The target is a DUF5659 domain-containing protein from Streptococcus, a small protein, or perhaps one domain of a larger one, whose family name simply marks a domain of unknown function. The binder is a 79-residue helical miniprotein, changed a residue or two at a time, with each version compared against the best design so far. Every complex described here is a computer model, and every verdict on binding is a prediction from such models, not a measurement.

The target's sequence is: MTKEELLAFLESNRSKLKYYTVYLNQKALEQFAIGYFLDSKSNKFLVYEVTERQSLIEIAFFKNEEEAIEEVYDIVKYRCRI

The binder starts as: MPTPEKRALAERALRLVEKVRQRPNDPAVLAEAIEVMGEALRILSDPDLRRDIQEADLEGFDSNAALYFLKRIAFVASQ

A model of the two together, with the target as the first chain:
């Protein structure tokens, strides 16, 4: 999945995102954030979620950005019931 | 340095991800996913994953939920 495809999906489903905010290639410690960023230590894309208590949960690491984008898409579908 | 039990769990979870993708919402496949989630509670000690599994809505459990949990289990079990 490309970044453009994810952005189109998010825009098409904006009303269903509830209190989640999706961040592309950006680390955010905001409650209920879902996103990915390039982790400098591993040189891999880390997919994450942030809890209500602002705790960051590491979901998975990927070598390429498109894999991380696909994982974010799957998390959004689960969390937002799409 | 995962134990052999954790490695087996991760491998089972990844194989089941493939089954869920091939047969989405197949009741037998979803039941196996729930079984793997139960094994994860016994084998894995990750507190956030444990909490999410314990709070999962099993009555509304679908292929999206199965994919989410199986992939998280595989990741945690591989650590």
């Amino acid at each position: 999945m490309t970044k453009e495809e994810l952005l189109a999906f998010l825009e098409s489903n904006r009303s269903k995102l509830k209190y989640y905010t999706v961040y592309l290639n950006q680390k955010a410690l905001e409650q209920f954030a879902i996103g990915y960023f390039l982790d400098s230590k591993s040189n891999k894309f880390l997919v994450y979620e942030v809890t209500e208590r602002q705790s960051l949960i590491e979901i998975a690491f990927f070598k390429n950005e498109e894999e991380a984008i696909e994982e974010v898409y799957d998390i959004v579908k689960y969390r937002c019931r799409i | 340095m995962p134990t052999p039990e954790k490695r087996a769990l991760a491998e089972r979870a990844l194989r089941l991800v493939e089954k869920v993708r091939q047969r989405p919402n197949d009741p037998a496949v979803l039941a196996e996913a729930i079984e793997v989630m139960g094994e994860a509670l016994r084998i894995l000690s990750d507190p956030d994953l444990r909490r999410d599994i314990q709070e999962a809505d099993l009555e509304g459990f679908d292929s999206n939920a199965a994919l989410y949990f199986l992939k998280r289990i595989a990741f945690v079990a591989s650590q």

The site on the target combines a strand surface with a neighboring helix. The strands offer Glu49, Ile57, Ile59, Ala60 and Phe62; the helix offers Glu71, Asp74, Ile75, Lys77, Tyr78 and Arg79; Arg81 and Ile82 follow in a loop. It is a greasy patch ringed by charge, acidic at Glu71 and Asp74, basic at Lys77, Arg79 and Arg81.

The starting binder meets it mostly with its fourth helix. There, binder Tyr68 hydrogen-bonds to target Glu49 and Arg79 and packs against Glu49, Ile75 and Tyr78. Ala65 and Phe69 also lie against Tyr78, Lys71 forms salt bridges with Glu71 and Asp74, and Phe75 covers Ile59, Ala60 and Phe61. Arg72 packs on Ile59 but sits near the like-charged Arg79. From helix 3, Asp48 touches Ile57 and Asp52 pairs with Arg79, while Arg51 lies close to target Arg53, another like-charged neighbor.

The first round makes two changes, Asp48 to Ser in helix 3 and Lys71 to Glu in helix 4. In terms of binding, the pair is predicted to be a step backward from the best design so far, so the start stays in place. Asp48 had packed on Ile57 and Lys71 had bridged Glu71 and Asp74; with both replaced, the model no longer settles on a reliable placement. A likely reason is that Glu71 on the binder now faces two target acids, though the Ser may contribute too.

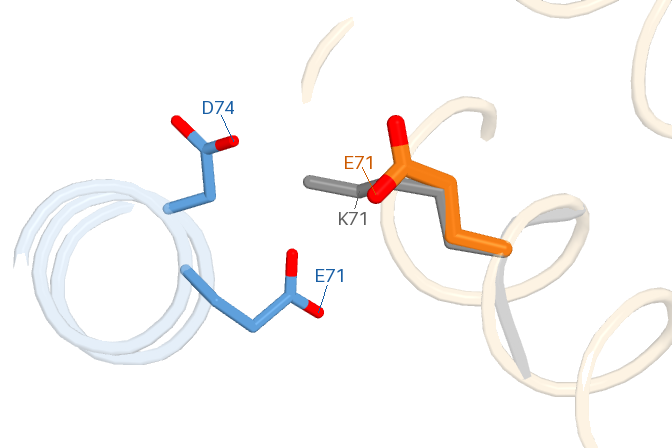
Close-up of Lys71 to Glu, laid onto the earlier design's pose, with the old side chain in gray, the new one in orange, and target residues Glu71 and Asp74 in blue. Only one of the repeated predictions is pictured each time, with dashes for its possible hydrogen bonds; the description keeps to bonds found in a majority of the models.

The next round takes Gly60, in the loop before helix 4, to Asn. Scored against the target, this variant shows a predicted loss in affinity, and the start is kept. Gly60 had no lasting contact with the target, and the Asn version has no dependable pose to read. The contacts therefore don't explain the result.

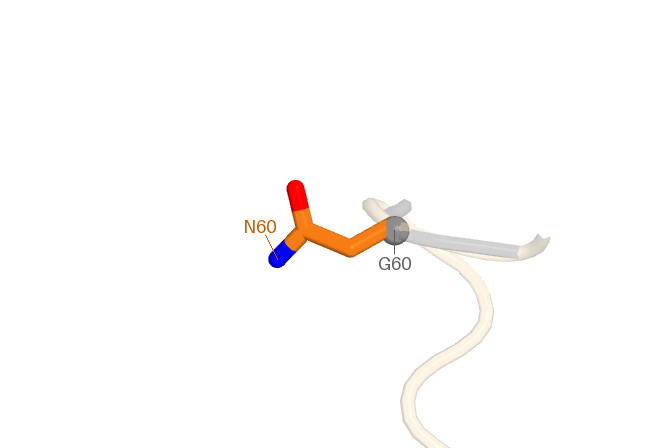
Close-up of Gly60 to Asn, with no target residue near enough to be drawn.

Now Phe69, in helix 4, becomes Ile. Binding of this binder to the target is predicted to drop, and the start still stands. Phe69 had packed on target Tyr78, and the variant's placement is too uncertain to show what replaces that contact. Ile is still greasy but has no ring, so the loss probably reflects a preference for an aromatic partner beside Tyr78.

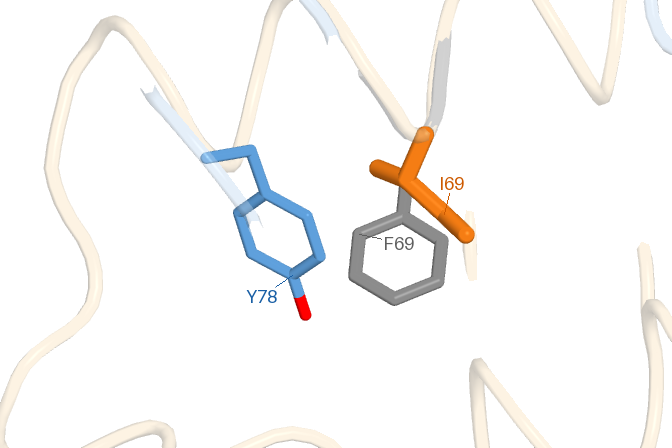
Close-up of Phe69 to Ile, laid onto the earlier design's pose, with target residue Tyr78.

In this round Ala10, in helix 1, changes to Arg. In the Arg10 variant, the bond with the target is predicted to be far stronger than in the best design so far, so Arg10 is carried forward. Yet neither the old Ala nor the new Arg has a steady contact with the target. The interface offers no explanation, and the gain has to be taken as a prediction without a visible cause.

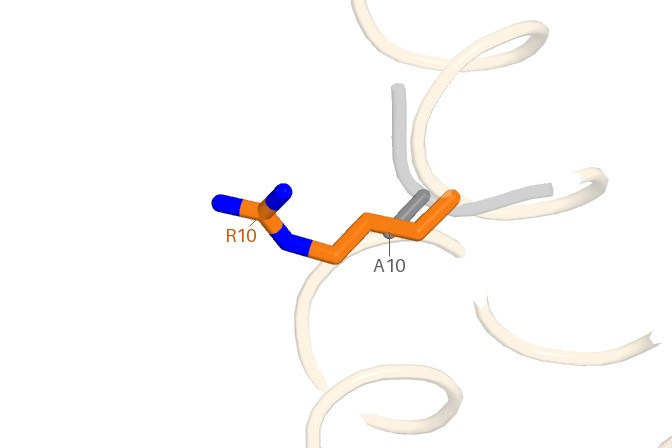
Close-up of Ala10 to Arg, with no target residue near enough to be drawn.

Two helix 4 changes come next, Tyr68 to Ala and Lys71 to Gln. Looking at the pair, the predicted binding verdict is strongly unfavorable, and the Arg10 design remains the best. Tyr68 had supplied the hydrogen bonds to Glu49 and Arg79 and the packing on Ile75 and Tyr78, while Lys71 held Glu71 and Asp74. Ala is too small to do Tyr's work and Gln carries no charge, so both losses may matter; the round can't divide them.

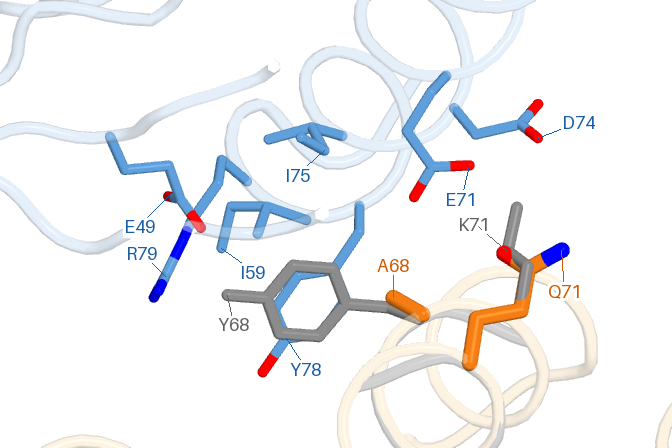
Close-up of Tyr68 to Ala and Lys71 to Gln, laid onto the earlier design's pose, with target residues Glu49, Ile59, Glu71, Asp74, Ile75, Tyr78 and Arg79.

Asn returns at position 60 in the following round, this time alongside Gly38 to Ala in helix 2. In terms of binding, the pair is predicted to be an improvement over the best design so far, and both changes are kept. Gly38 made no steady contact and neither does Ala38, while Asn60 comes only just within reach of target Arg81. That slight contact hardly accounts for the gain. Asn60 fared worse alone on the starting design, so the benefit may come from Ala38, from the pairing, or from the background with Arg10.

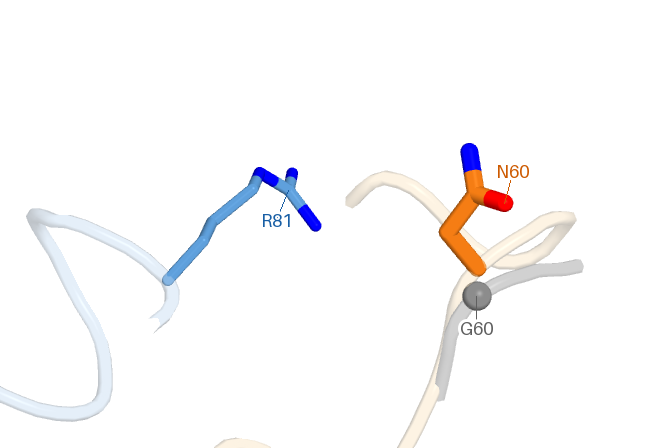
Close-up of Gly60 to Asn, with target residue Arg81.

Attention returns to helix 4 with Tyr68 to Leu and Phe69 to Ile. Scored against the target, this double variant shows a large predicted loss in affinity, and it is set aside. Both aromatic side chains had packed on target Tyr78, and Tyr68 also made its two hydrogen bonds. No trustworthy pose emerges for the replacements. Leu and Ile keep some greasiness but offer neither a ring nor a polar group, which probably hurts here, though the two effects are mixed.

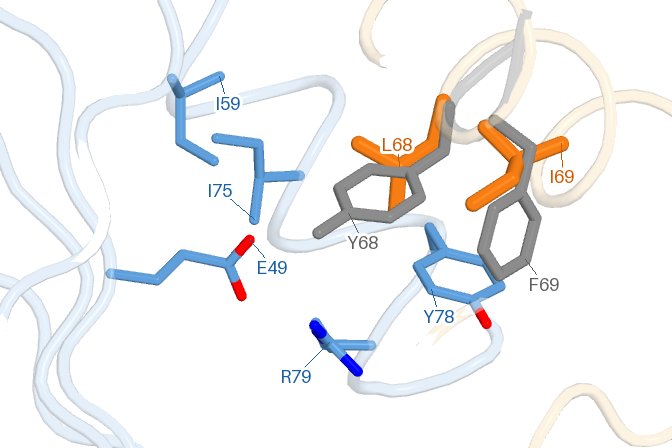
Close-up of Tyr68 to Leu and Phe69 to Ile, laid onto the earlier design's pose, with target residues Glu49, Ile59, Ile75, Tyr78 and Arg79.

Another pair follows, Asp52 to Met in helix 3 and Arg72 to Gly in helix 4. Binding to the target, given both changes, is predicted to drop sharply, and the best design so far is unchanged. Asp52 had formed a salt bridge with target Arg79; Arg72 had packed on Ile59 while sitting near that same Arg79. Met cannot supply the negative charge and Gly has no side chain to pack, so either loss could contribute. The modelled interface is not firm enough to say more.

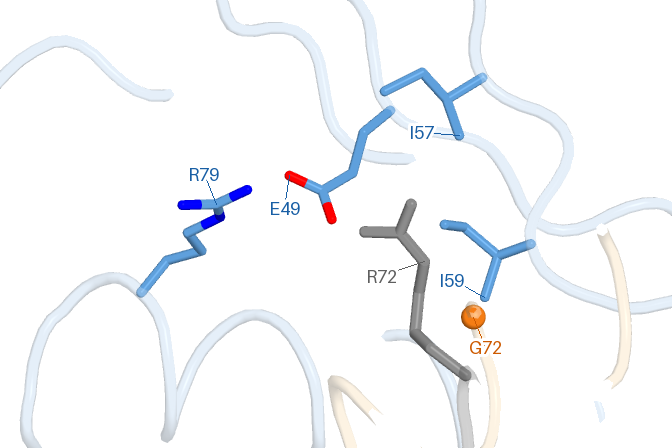
Close-up of Arg72 to Gly, with target residues Glu49, Ile57, Ile59 and Arg79.

Asp52 is then changed by itself, to Thr. In the Thr52 variant, the bond with the target is predicted to be far weaker than in the best design so far, and Asp52 stays. This time the contacts are readable: Thr52 only grazes Arg79, where Asp52 had made a salt bridge. Asn64 newly rests on target Lys77 and Tyr78, and Arg72 moves out of Arg79's neighborhood, but neither shift makes up the difference. The lost negative charge is the likeliest cause.

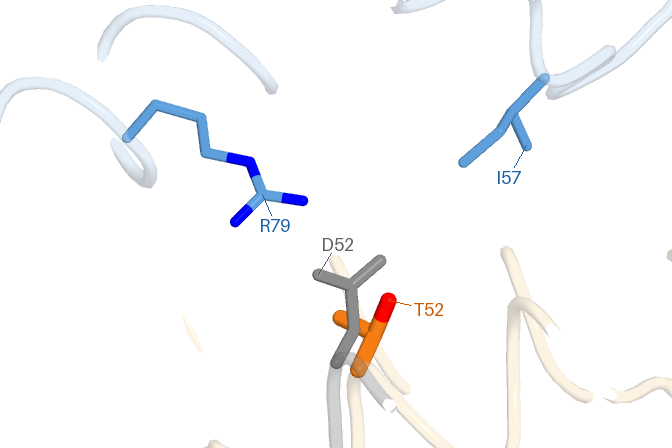
Close-up of Asp52 to Thr, with target residues Ile57 and Arg79.

Two new acids are tried together, Asn25 to Asp in a loop and Ala65 to Asp in helix 4. Looking at the pair, the predicted verdict is strongly unfavorable, and neither is adopted. Asn25 had no steady contact with the target, but Ala65 had packed on Tyr78. The model finds no secure arrangement with Asp there. A charged side chain is probably a poor replacement for a small greasy one against that ring, although Asp25 was not tested separately.

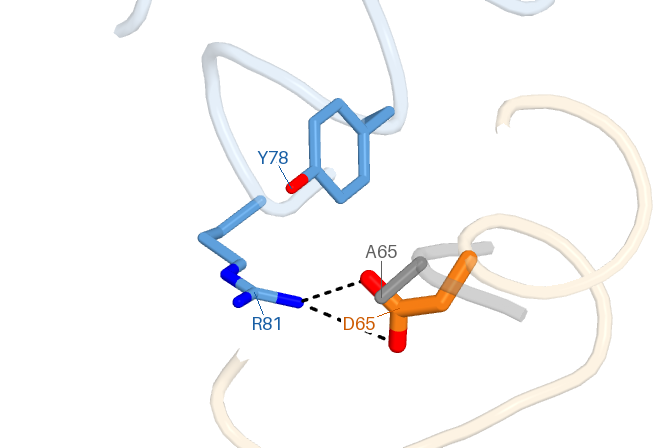
Close-up of Ala65 to Asp, with target residues Tyr78 and Arg81.

The next round joins Phe69 to Arg with Arg72 to Met, both in helix 4. In terms of binding, this is predicted to be a long step backward from the best design so far, which is retained. Phe69 had lain against Tyr78, and Arg72 against Ile59. Met72 removes a positive charge near target Arg79, but Arg69 adds one to the same helix while giving up the Phe ring. Losing that ring may well weigh most, but with no reliable pose the contributions stay tangled.

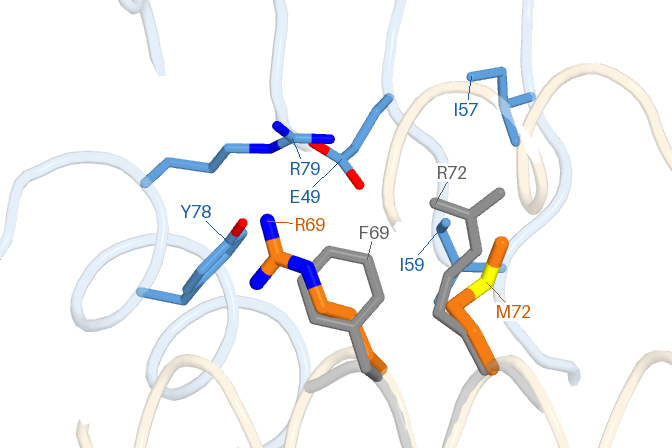
Close-up of Phe69 to Arg and Arg72 to Met, laid onto the earlier design's pose, with target residues Glu49, Ile57, Ile59, Tyr78 and Arg79.

Here Pro24, in a loop, becomes Glu, and Phe75, in helix 4, becomes Arg. Scored against the target, the pair shows a predicted gain in affinity, and both changes are carried forward. Position 24 has no steady contact before or after. Phe75 had covered Ile59, Ala60 and Phe61; Arg75 keeps only Ala60 but gains a salt bridge with target Glu71, and Asn64 now packs on Lys77 and Tyr78. Trading grease for a charge opposite to Glu71's plausibly helps, though Glu24's share is unknown.

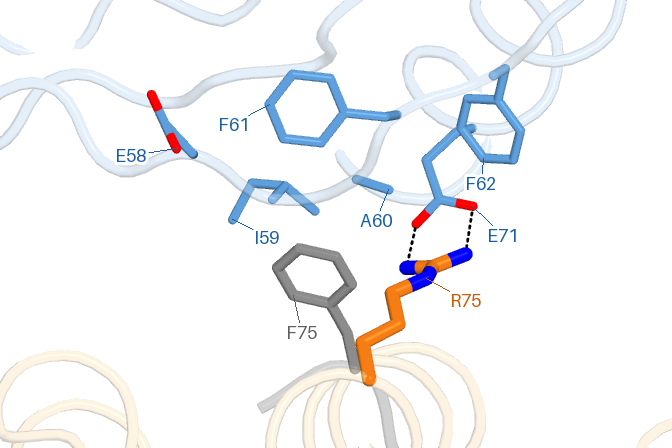
Close-up of Phe75 to Arg, with target residues Glu58, Ile59, Ala60, Phe61, Phe62 and Glu71.

In this round Asn60 goes to Lys and Tyr68 to Val. Binding to the target is predicted to fall steeply, and both original residues stay. In the best design so far, the backbone of Asn60 hydrogen-bonds to target Arg81, and Tyr68 holds its usual place among Glu49, Ile75, Tyr78 and Arg79. Val has neither Tyr's ring nor its hydroxyl, and Lys brings a positive charge toward Arg81. Either could be harmful, and no settled pose separates them.

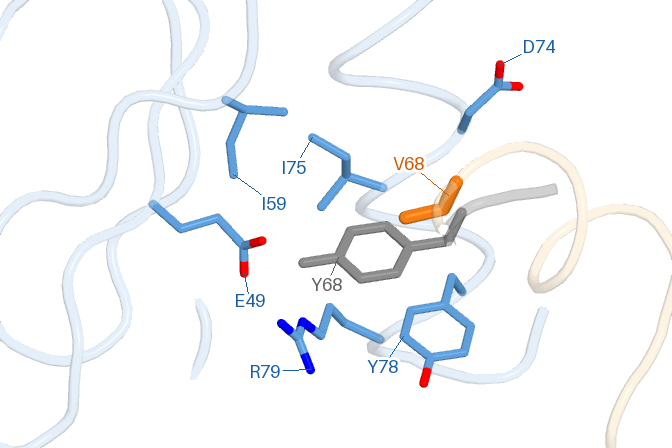
Close-up of Tyr68 to Val, with target residues Glu49, Ile59, Asp74, Ile75, Tyr78 and Arg79.

Tyr68 is next changed alone, to Asn. In the Asn68 variant, the bond with the target is predicted to be far weaker than in the best design so far, so Tyr68 remains. Asn is polar and can hydrogen-bond, but it is smaller and has no aromatic ring to pack on Ile75 and Tyr78. Polarity alone is apparently not enough at this position, though the variant's own contacts can't be read with confidence.

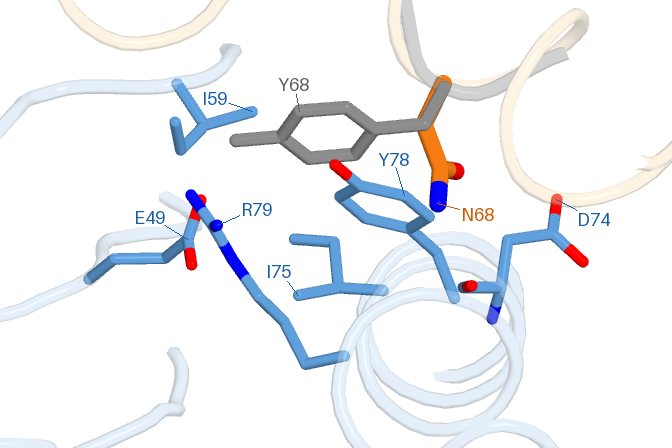
Close-up of Tyr68 to Asn, laid onto the earlier design's pose, with target residues Glu49, Ile59, Asp74, Ile75, Tyr78 and Arg79.

A further helix 4 pair is Leu67 to Lys and Tyr68 to Ile. Looking at these together, the predicted verdict is strongly unfavorable, and neither is kept. Leu67 had no steady contact with the target, whereas Tyr68 had both packing and hydrogen bonds. Ile can offer only greasy bulk, so losing the Tyr probably contributes, but Lys67 may do harm of its own and the uncertain model can't tell.

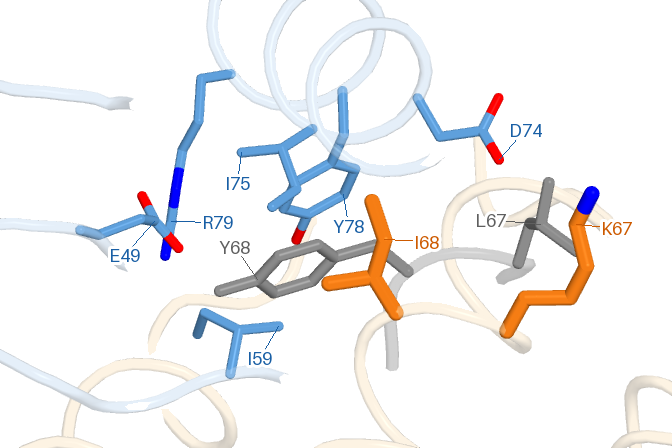
Close-up of Leu67 to Lys and Tyr68 to Ile, with target residues Glu49, Ile59, Asp74, Ile75, Tyr78 and Arg79.

Asn64 now changes to Asp while Arg75 goes back to Phe, both in helix 4. In terms of binding, the pair is predicted to be far behind the best design so far, which keeps Asn64 and Arg75. Asp64 gains a salt bridge with target Lys77 but no longer packs on Tyr78. Phe75 recovers Ile59 and Phe61 and keeps Ala60, but the bridge to Glu71 is gone. Losing that charge pair may be part of the cost; the two changes can't be separated.

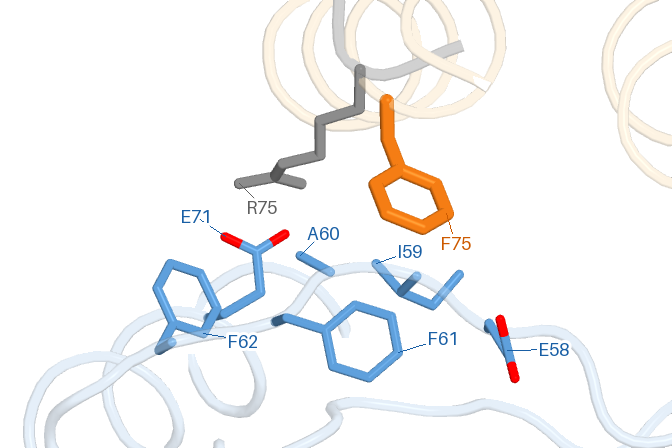
Close-up of Arg75 to Phe, with target residues Glu58, Ile59, Ala60, Phe61, Phe62 and Glu71.

Tyr68 alone is then changed to Phe, which removes just the hydroxyl. Scored against the target, the variant shows a large predicted loss in affinity, and Tyr68 is retained. Phe68 still packs on Ile75 and Tyr78, and touches Arg79, but the hydrogen bonds to Glu49 and Arg79 are gone. So are Asn60's backbone bond to Arg81 and Asn64's contact with Tyr78. The ring by itself does not suffice, and the missing hydroxyl is the likely root.

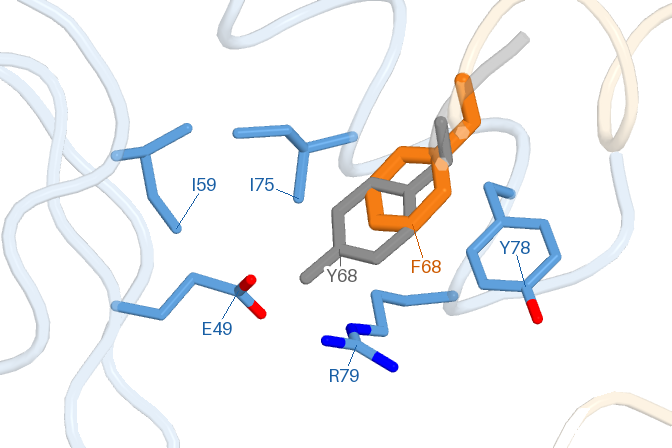
Close-up of Tyr68 to Phe, with target residues Glu49, Ile59, Ile75, Tyr78 and Arg79.

The best design overall is therefore the one carrying Ala10 to Arg, Pro24 to Glu, Gly38 to Ala, Gly60 to Asn and Phe75 to Arg, and it is predicted to bind far better than the start. Its sequence is: MPTPEKRALRERALRLVEKVRQRENDPAVLAEAIEVMAEALRILSDPDLRRDIQEADLENFDSNAALYFLKRIARVASQ

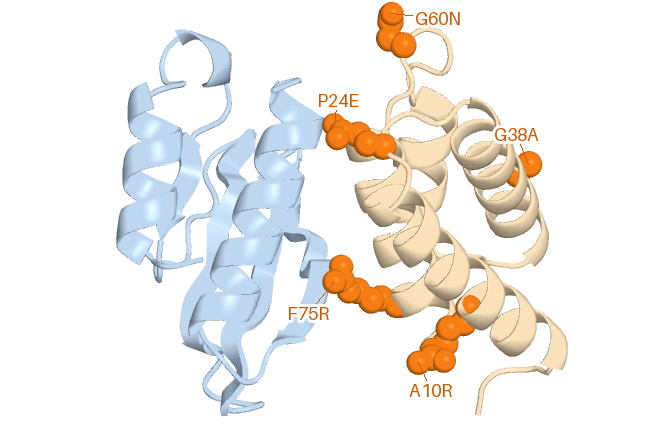
The whole complex, with the target in pale blue, the binder in pale orange, and the side chains that differ from the start as orange spheres.

What the predictions favor for this target is a helix that brings an aromatic, hydrogen-bonding side chain to the patch around Glu49, Ile75, Tyr78 and Arg79. Binder Tyr68 fills that role, and every replacement tried is predicted to be far worse. The two cleanest tests are Asn, which is polar without a ring, and Phe, which has a ring without the hydroxyl. Keep both features.

Around it, Asp52 should stay acidic to pair with Arg79, since Thr alone is costly. Phe69 is best left aromatic against Tyr78; Ile alone is worse. A small, uncharged residue at 65 and a positive one at 71, facing Glu71 and Asp74, also look sensible, but those positions were changed only alongside others. The same doubt covers Arg75, which appears to suit Glu71 better than Phe does, and Arg72, whose packing on Ile59 may outweigh its closeness to Arg79.

The things to avoid are trimming Tyr68, neutralizing Asp52, and probably placing acids opposite Glu71 and Asp74. Finally, Arg10 is predicted to help greatly without touching the target, so positions away from the interface deserve testing too, even when the contacts can't say why they matter.